User: A glutamate flanked by two aspartates marks a loop of my target, a bacterial VOC domain-containing protein. How does a nanobody meet that site?

The target sequence: MDTMVFINLPVDDLDRSVAFYQELGYSVNPAFTDETAASIVISDTIYLMLLTKPKFAEFTDKTIAGPDTIEVINSLSVPSKDEVHRIVDAAVLAGGDEDRPAMDLGFMYQRSFADPDGHRWEYVWMDPQAAEDGPHEQ

The starting nanobody: DVQLVESGGGLVQPGGSLRLSCAASESIAGIFRLAWYRQGPGEQRELVAVINSDEYTIYADSVKGRFTISRDNAKNMVYLLMSNLRPEDTAVYYCNRGKKYPWGQGTQVTVSS

Modelled complex:
């Protein structure tokens, strides 16, 4: 069984956050969803766990990052530039904040946004040759 | 502190056209994103159209093909050209940099037969 990743994000409004990620095209995993938590399926091995802030606080004594602080940047690969555009356009229309320009290096194309709670996402396409060999191998 | 002032709203029949204007108090040349939002009666405010500094545009599905956003950095203006208007387009329209910035007064668009 392959290692899986579960990305835990605290949210102010669980229903709002579930709706946001569904607009990006992700489904909910009902087996891990209740009034305090929702599981969003990104892939067979990548899950997003949205937690109400009281629920999230059960697992840490640290202050949850506020709007002027950074926690982590989650970067996901996608198979094409069109998919970068589709997902990020959907995020903006669903209430996300695209506050930075796209990064276009030719071999790589990236757009980014913050979700309604300020959690940062990047969606990146990389030329398959560049992904295999790295940008400096010719 | 860039202030954005909306104008150009009014009463129009279905199928008609309007152009909304958004005048900025300062230069918009360095502003990455400018957008039009609207709020209909009893509804939440929704994003209608976005234009970025590289002129990439995003439109809500409900207005795609009928509305055109543009920006004129030299005149510090953002425009929304609305064509083939429908009763469901009735709303107060707002120009803004994003939801974290203060909202202006907006401009009322009423589409009624």
């Amino acid at each position: 069984m392959d290692t899986m990743v579960f990305i835990n994000l605290p949210v102010d409004d669980l229903d709002r956050s579930v709706a946001f990620y569904q607009e990006l095209g992700y489904s909910v995993n009902p087996a891990f969803t209740d009034e305090t938590a929702a599981s969003i399926v990104i892939s067979d091995t990548i899950y997003l766990m949205l937690l109400t802030k009281p629920k999230f606080a059960e697992f840490t004594d640290k202050t949850i990052a506020g709007p002027d602080t950074i926690e982590v940047i989650n970067s996901l690969s996608v198979p094409s530039k069109d998919e970068v555009h589709r997902i990020v356009d959907a995020a903006v229309l669903a209430g996300g904040d695209e506050d930075r320009p796209a990064m276009d290096l030719g071999f790589m194309y990236q757009r980014s946004f913050a979700d309604p709670d300020g959690h940062r996402w990047e969606y990146v396409w990389m030329d398959p040759q560049a992904a295999e060999d790295g940008p400096h191998e010719q | 502190d860039v202030q954005l002032v909306e104008s150009g709203g009014g009463l129009v029949q279905p199928g008609g056209s309007l152009r909304l204007s958004c005048a900025a108090s300062e230069s918009i040349a360095g502003i990455f994103r400018l957008a039009w939002y609207r709020q209909g009666p009893g509804e939440q405010r929704e994003l209608v159209a976005v234009i970025n500094s590289d002129e990439y545009t995003i439109y809500a599905d409900s207005v795609k093909g009928r509305f055109t956003i543009s920006r004129d950095n030299a005149k510090n203006m953002v425009y929304l050209l609305m064509s083939n208007l429908r009763p469901e387009d009735t709303a107060v329209y707002y120009c803004n940099r994003g939801k974290k910035y203060p909202w202006g007064q907006g401009t009322q668009v009423t589409v009624s037969s």

Advisor: Every structure and binding effect here is computed, not measured. Numbering runs sequentially along each chain, without an antibody scheme.

At the target's loop, the binder's Phe32 lies against Glu98, Asp99, Arg100 and Pro101. Binder Arg33 and Lys100 form salt bridges with target Asp97, and Arg33 also hydrogen-bonds to the backbone of Glu98.

At the target's helix, binder Leu47 and Ile58 cover Val92 and Leu93, with Ile58 also reaching Asp89. Binder Tyr56 rests on and hydrogen-bonds to target His85, Asp89 and, on a strand, Arg111.

User: What happens in CDR1 with isoleucine in place of Phe32 and phenylalanine in place of Arg33?

Advisor: The modelled interaction gets much weaker, and no reliable pose emerges. Losing both a ring and a positive charge at the acidic loop may explain it, but the two swaps cannot be separated.

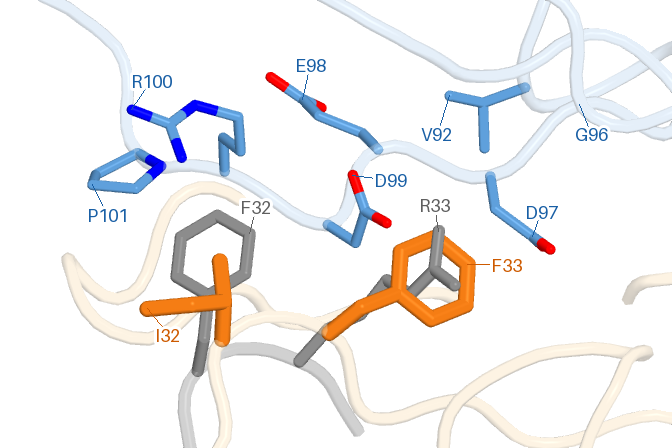
Isoleucine at 32 and phenylalanine at 33 near target Asp97 to Pro101, with old side chains gray, new ones orange and target residues blue. These views use one predicted model apiece and draw its polar contacts as dashes; some don't hold up in repeat predictions, and the text doesn't count them.

User: And alanine in place of Lys99, in CDR3?

Advisor: Computed binding goes up, and this becomes the working design. The lysine only grazes target Gly95, alanine makes no lasting contact, and binder Arg33 loses its backbone hydrogen bond, so the contacts do not explain the gain.

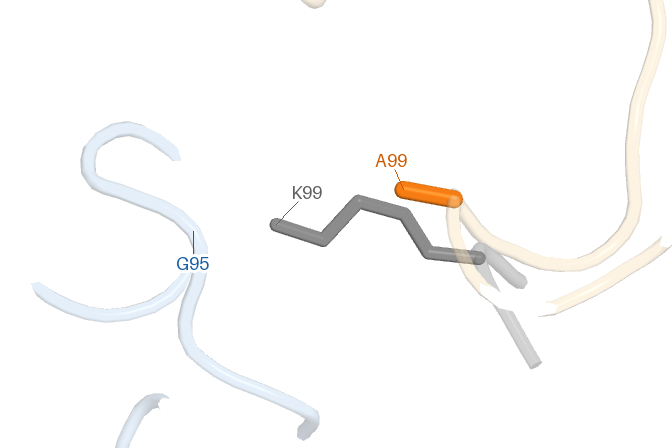
Alanine in place of Lys99, near target Gly95.

User: What about tyrosine in place of Asn52, in CDR2?

Advisor: It is strongly disfavored by the calculation. Where asparagine brushes target Glu98, tyrosine lies against it and forms a hydrogen bond. However, the pose shifts, and binder Tyr56 loses its hold on target His85 and its hydrogen bond to Arg111. The new contact apparently does not repay the rearrangement.

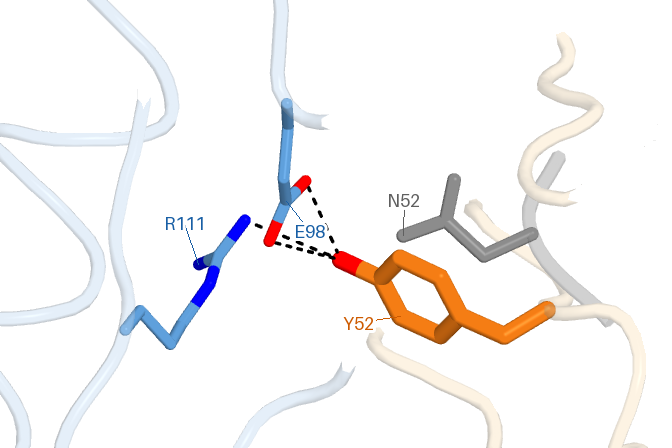
Tyrosine in place of Asn52, with target Glu98 and Arg111.

User: Threonine in place of Arg33, with isoleucine in place of Val50 in CDR2?

Advisor: The pair is predicted to impair binding greatly. Both old residues touch the target only lightly. Threonine now hydrogen-bonds to target Asp89 and meets Val92 and Leu93, while isoleucine meets Asp89 and Leu93. These contacts come in a shifted pose, where binder Tyr56 loses its bond to target Arg111.

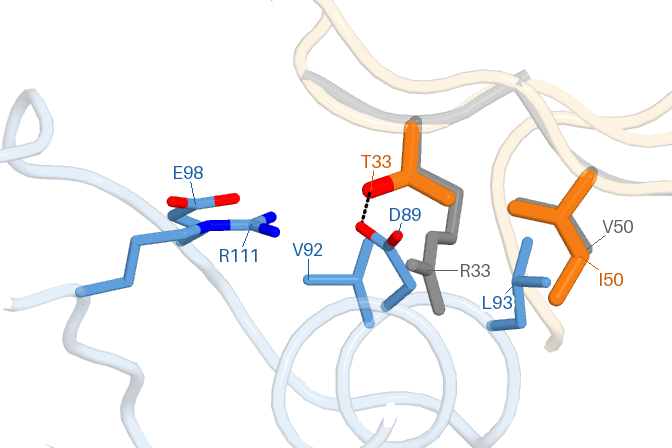
Threonine at 33 and isoleucine at 50 near target Asp89, Val92 and Leu93, with the old binder laid onto the new pose.

User: How about tyrosine in place of Arg33 and phenylalanine in place of Tyr59 in CDR2?

Advisor: Computed binding drops sharply, with no dependable pose. Arg33 only skims target Val92 and Glu98, and Tyr59 skims Leu93, so lost contacts explain little. A ring at 33 may fit poorly, though this trial does not isolate it.

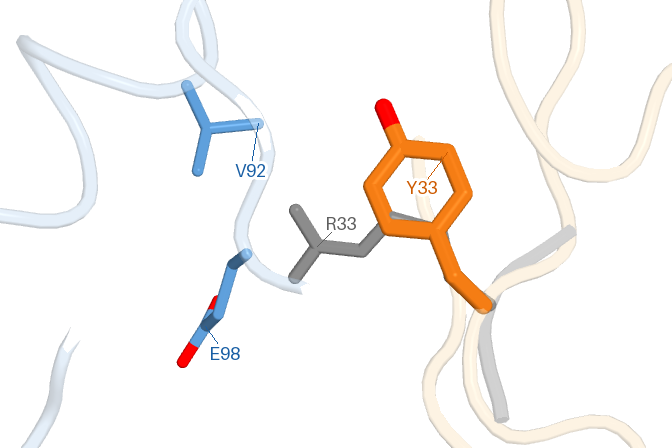
Tyrosine in place of Arg33, with target Val92 and Glu98.

User: What does glutamine in place of Tyr56, in CDR2, do alone?

Advisor: It makes the modelled interaction far weaker and leaves the pose uncertain. Glutamine can hydrogen-bond, but it lacks the broad ring that lies against target His85, Asp89 and Arg111. Polarity alone seems insufficient here.

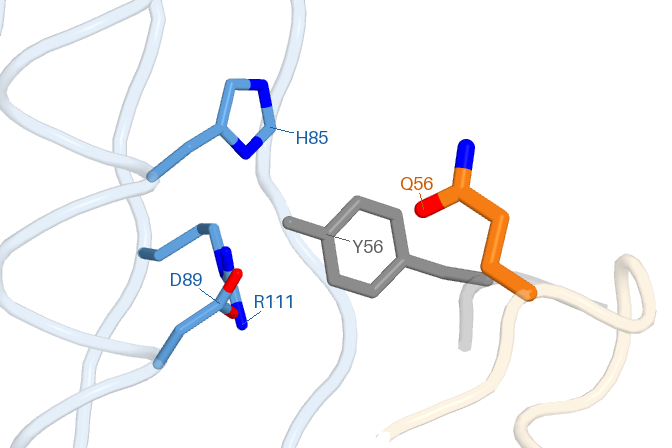
Glutamine in place of Tyr56, with target His85, Asp89 and Arg111.

User: And tyrosine in place of Phe32?

Advisor: Computed binding goes down. Both rings lie against target Glu98 through Pro101, so the contacts give no clear reason. The added hydroxyl gains no hydrogen bond and may be costly to shield from water.

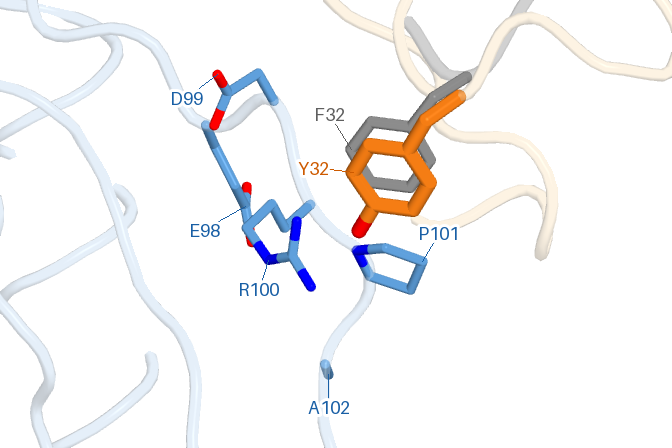
Tyrosine in place of Phe32, with target Glu98 to Ala102.

User: Suppose the trial combines glutamine in place of Phe32, glutamine in place of Tyr56 and leucine in place of CDR3's Lys100?

Advisor: The calculation heavily disfavors it and settles on no pose. Two contacting rings go, along with a salt bridge to target Asp97. Glutamine at 56 already causes a large predicted loss alone, so this says little about the other swaps.

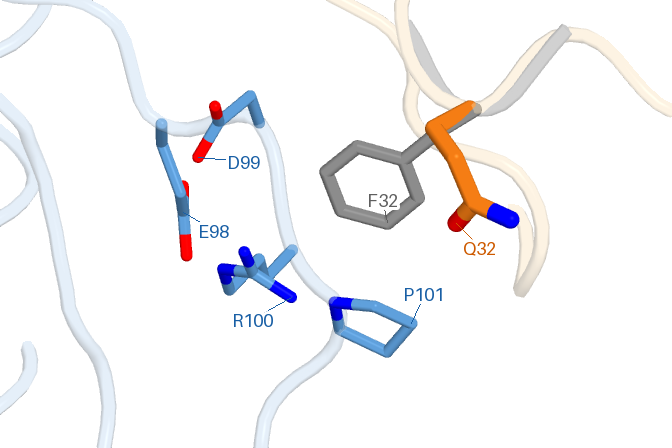
Glutamine in place of Phe32 near target Glu98 to Pro101, with the variant laid onto the earlier pose.

User: Tyrosine in place of Phe32, tryptophan in place of Tyr56 and lysine in place of Ile58 in CDR2?

Advisor: These are predicted to impair binding severely, and the placement is unreliable. Tryptophan lacks the hydroxyl of Tyr56, and lysine brings a charge to greasy target Val92 and Leu93. Either could add to the cost of tyrosine at 32.

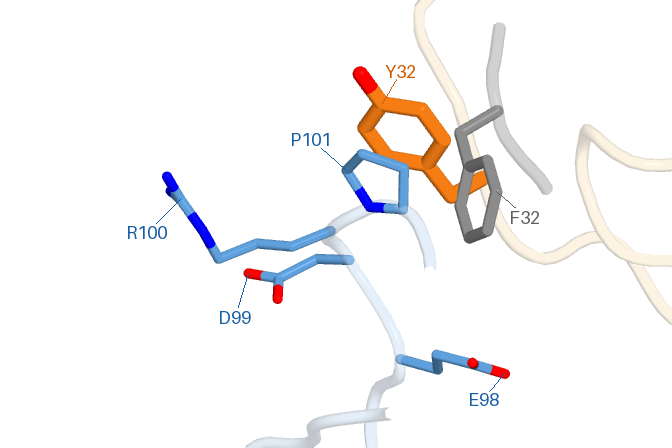
Tyrosine in place of Phe32, with target Glu98 to Pro101.

User: What about asparagine in place of Tyr56 and glutamate in place of Ile58?

Advisor: The modelled interaction weakens greatly, without a trustworthy pose. Asparagine probably cannot span the three target residues that tyrosine reaches, and glutamate would put a negative charge beside target Asp89.

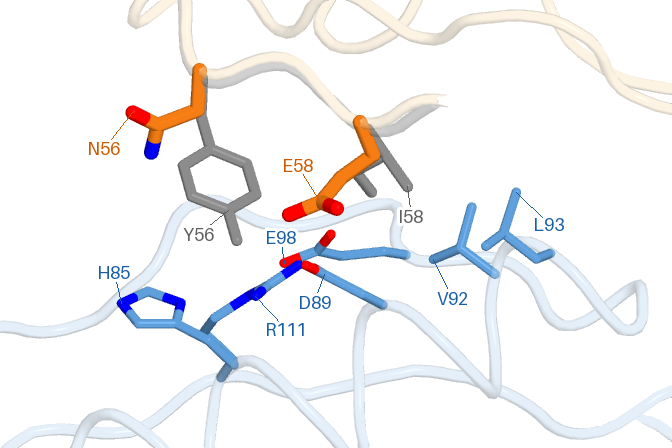
Asparagine at 56 and glutamate at 58 near target His85, Asp89, Val92, Leu93 and Arg111, with the variant laid onto the earlier pose.

User: Glycine in place of Phe32, with tryptophan in place of Tyr56?

Advisor: Computed binding falls steeply, and the pose is unresolved. Glycine leaves no side chain to cover the target's loop, while tryptophan may be too bulky for the tyrosine's spot. Their shares of the loss are unknown.

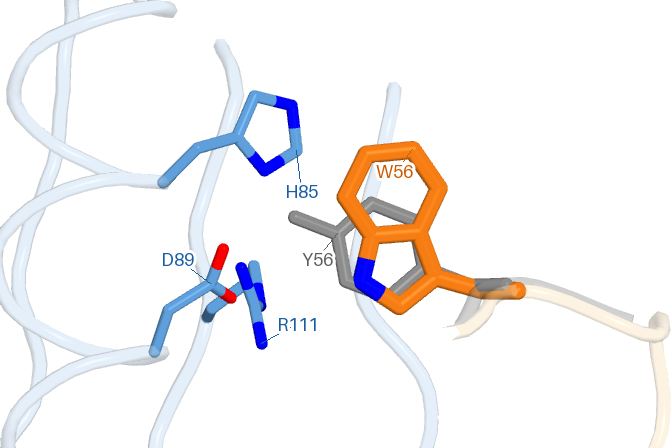
Tryptophan in place of Tyr56 near target His85, Asp89 and Arg111, with the variant laid onto the earlier pose.

User: And lysine in place of Arg33, asparagine in place of Tyr56 and leucine in place of Tyr59?

Advisor: This set is strongly disfavored by the calculation. Lysine forms a salt bridge with target Asp97, and leucine brushes Leu93 just as tyrosine does. Asparagine, though, keeps only a faint touch on target Arg111. Losing the Tyr56 network is the likeliest cause.

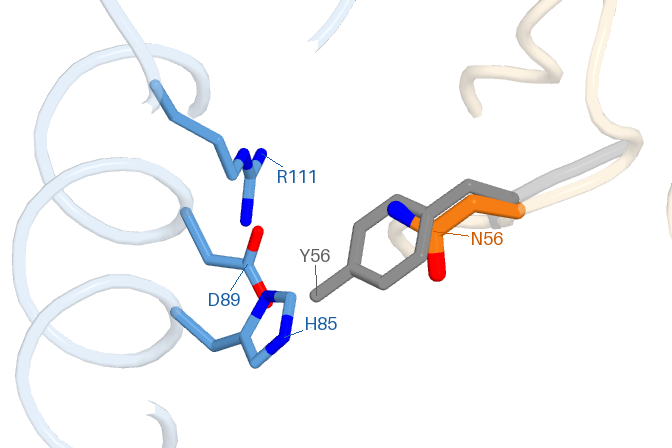
Asparagine in place of Tyr56, with target His85, Asp89 and Arg111.

User: How does the binder fare with arginine in place of Phe32, glycine in place of Ile58 and phenylalanine in place of Tyr59?

Advisor: The modelled interaction gets much weaker, and no credible pose appears. The swaps remove hydrophobic cover from both the target's loop and its helix, which plausibly outweighs any attraction between arginine and the acidic residues.

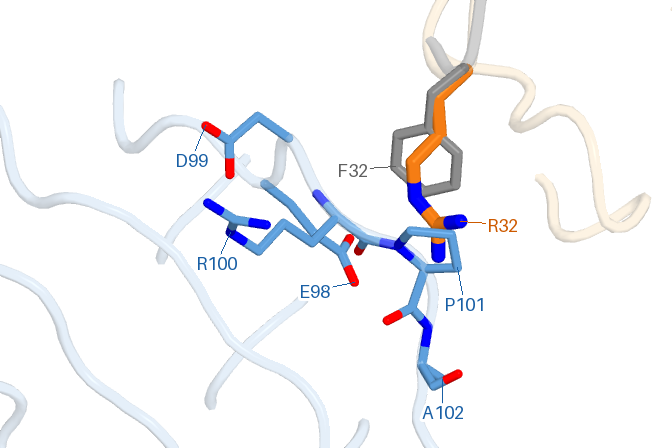
Arginine in place of Phe32 near target Glu98 to Ala102, with the variant laid onto the earlier pose.

User: What about lysine in place of Arg33 together with tyrosine in place of Asn52?

Advisor: The pair is predicted to improve binding and joins alanine at 99 in the working design. Two glancing contacts become closer ones. Lysine hydrogen-bonds to the backbone of target Glu98, while tyrosine lies against Glu98 and bonds to both it and Arg111. Binder Lys100 gains a salt bridge with target Asp99, although binder Tyr56 gives up Arg111 and its bond to His85.

The same tyrosine is strongly disfavored when 33 is arginine, so its value depends on that residue. Perhaps the slimmer lysine lets both settle around target Glu98.

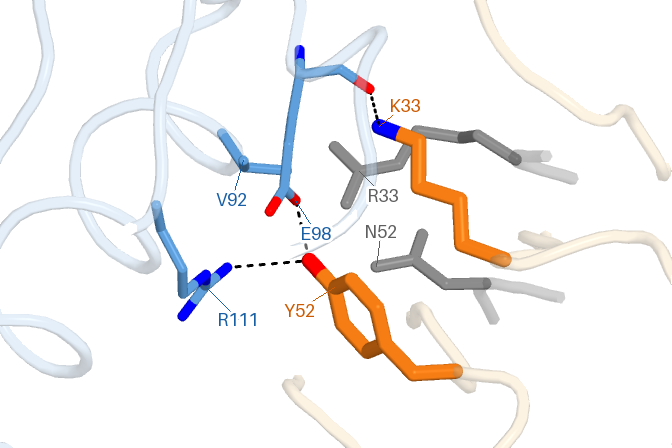
Lysine at 33 and tyrosine at 52, with target Val92, Glu98 and Arg111.

User: Serine in place of Ala29, in CDR1?

Advisor: Computed binding is essentially unchanged. Neither residue has a lasting contact with the target, and the working design keeps alanine.

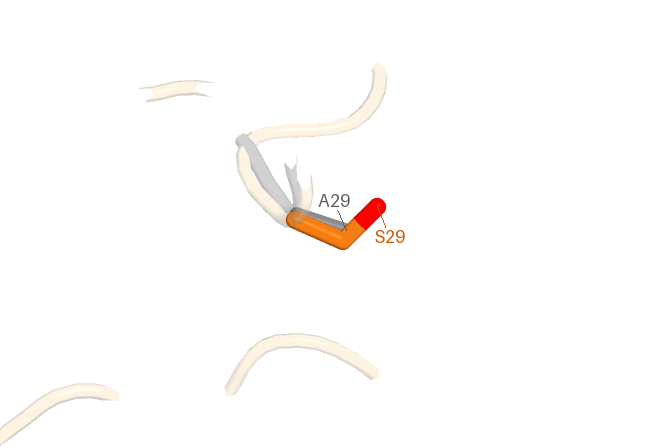
Serine in place of Ala29, with no target residue close enough to draw.

User: And valine in place of Ser53 in CDR2, with proline in place of Ala99 and arginine in place of Tyr101 in CDR3?

Advisor: The modelled interaction gets stronger, and all three enter the working design. Unlike alanine, proline rests against target Asp97. Binder Lys100 now does too, while losing its salt bridge with target Asp99. Positions 53 and 101 make no steady contact before or after. Proline may stiffen CDR3 usefully, but no variant separates the three swaps.

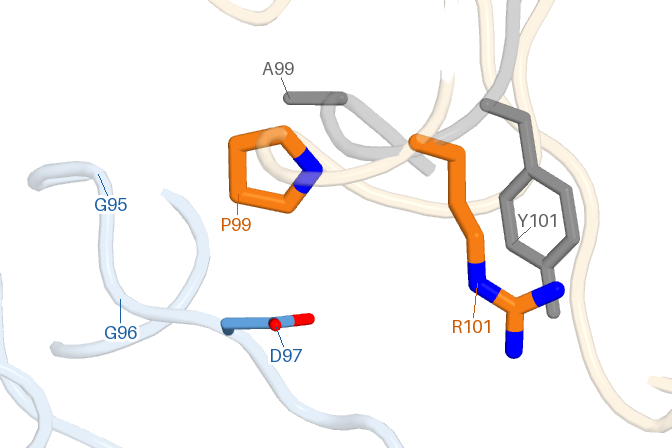
Proline at 99 and arginine at 101, near target Gly95, Gly96 and Asp97.

User: What about isoleucine in place of Tyr52 and phenylalanine in place of Lys100?

Advisor: Computed binding goes down a long way, and the pose becomes doubtful. Isoleucine cannot make tyrosine's hydrogen bonds to target Glu98 and Arg111, and phenylalanine removes a positive charge beside Asp97. Either loss could matter.

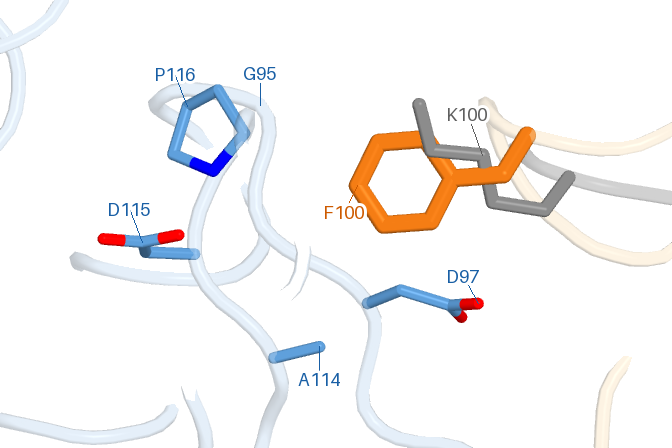
Phenylalanine in place of Lys100, with target Gly95, Asp97 and Ala114 to Pro116.

User: Threonine in place of Lys33, with phenylalanine in place of Tyr59?

Advisor: The calculation disfavors this by a wide margin. Threonine keeps the backbone bond to target Glu98 but no longer lies against that residue, and position 59 still just brushes Leu93. Binder Tyr52 loses its bond to target Arg111, and binder Lys100 its close fit against Asp97. Lysine's length and charge may support these contacts, though a role for the swap at 59 cannot be excluded.

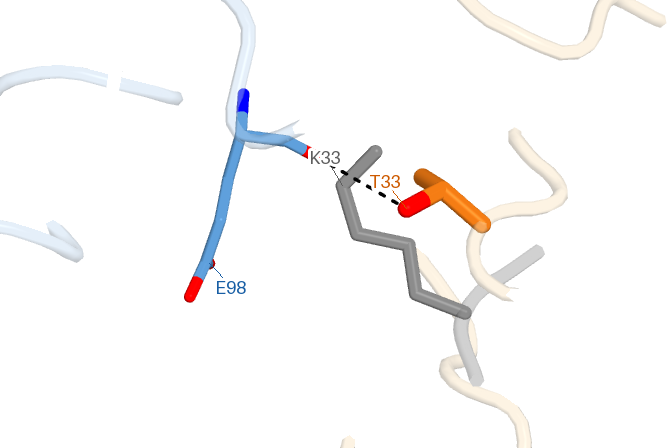
Threonine in place of Lys33, with target Glu98.

User: Which design comes out best, and what does this target want?

Advisor: The best is the working design carrying Lys33, Tyr52, Val53, Pro99 and Arg101. Its predicted binding is far stronger than the starting nanobody's, and its interface is modelled with confidence.

Its sequence: DVQLVESGGGLVQPGGSLRLSCAASESIAGIFKLAWYRQGPGEQRELVAVIYVDEYTIYADSVKGRFTISRDNAKNMVYLLMSNLRPEDTAVYYCNRGPKRPWGQGTQVTVSS

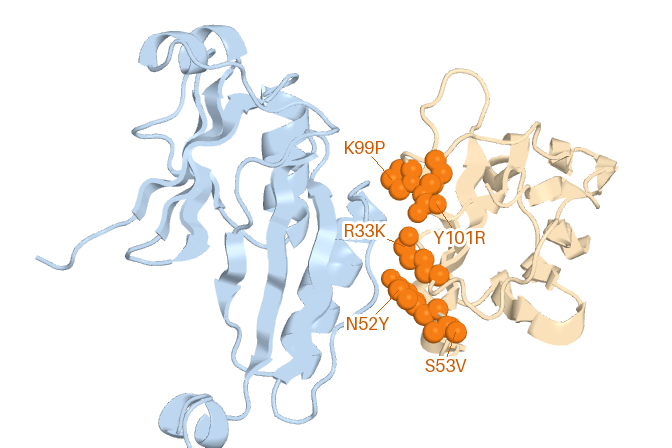
The final complex, with the target pale blue, the binder pale orange and side chains that differ from the start as orange spheres.

At the target's loop, the predictions favor a plain aromatic ring, binder Phe32, across Glu98 to Pro101. They favor binder Lys33 and Tyr52 as a pair around target Glu98, with the tyrosine also bonding to Arg111. Binder Pro99 and Lys100 sit against target Asp97, though their individual contributions are untested.

At the target's helix, the favored design keeps Tyr56 for its ring and hydrogen bond at Asp89, and hydrophobic Leu47 and Ile58 over Val92 and Leu93.

The predictions argue against a hydroxyl on the ring at binder position 32, glutamine at 56, and tyrosine at 52 while 33 is arginine. Less conclusively, since the swaps come in groups, they disfavor other replacements at 32 and 56, uncharged residues at 33 or 100, and charge or glycine at 58. New contacts that come with a shifted pose are also disfavored in these trials.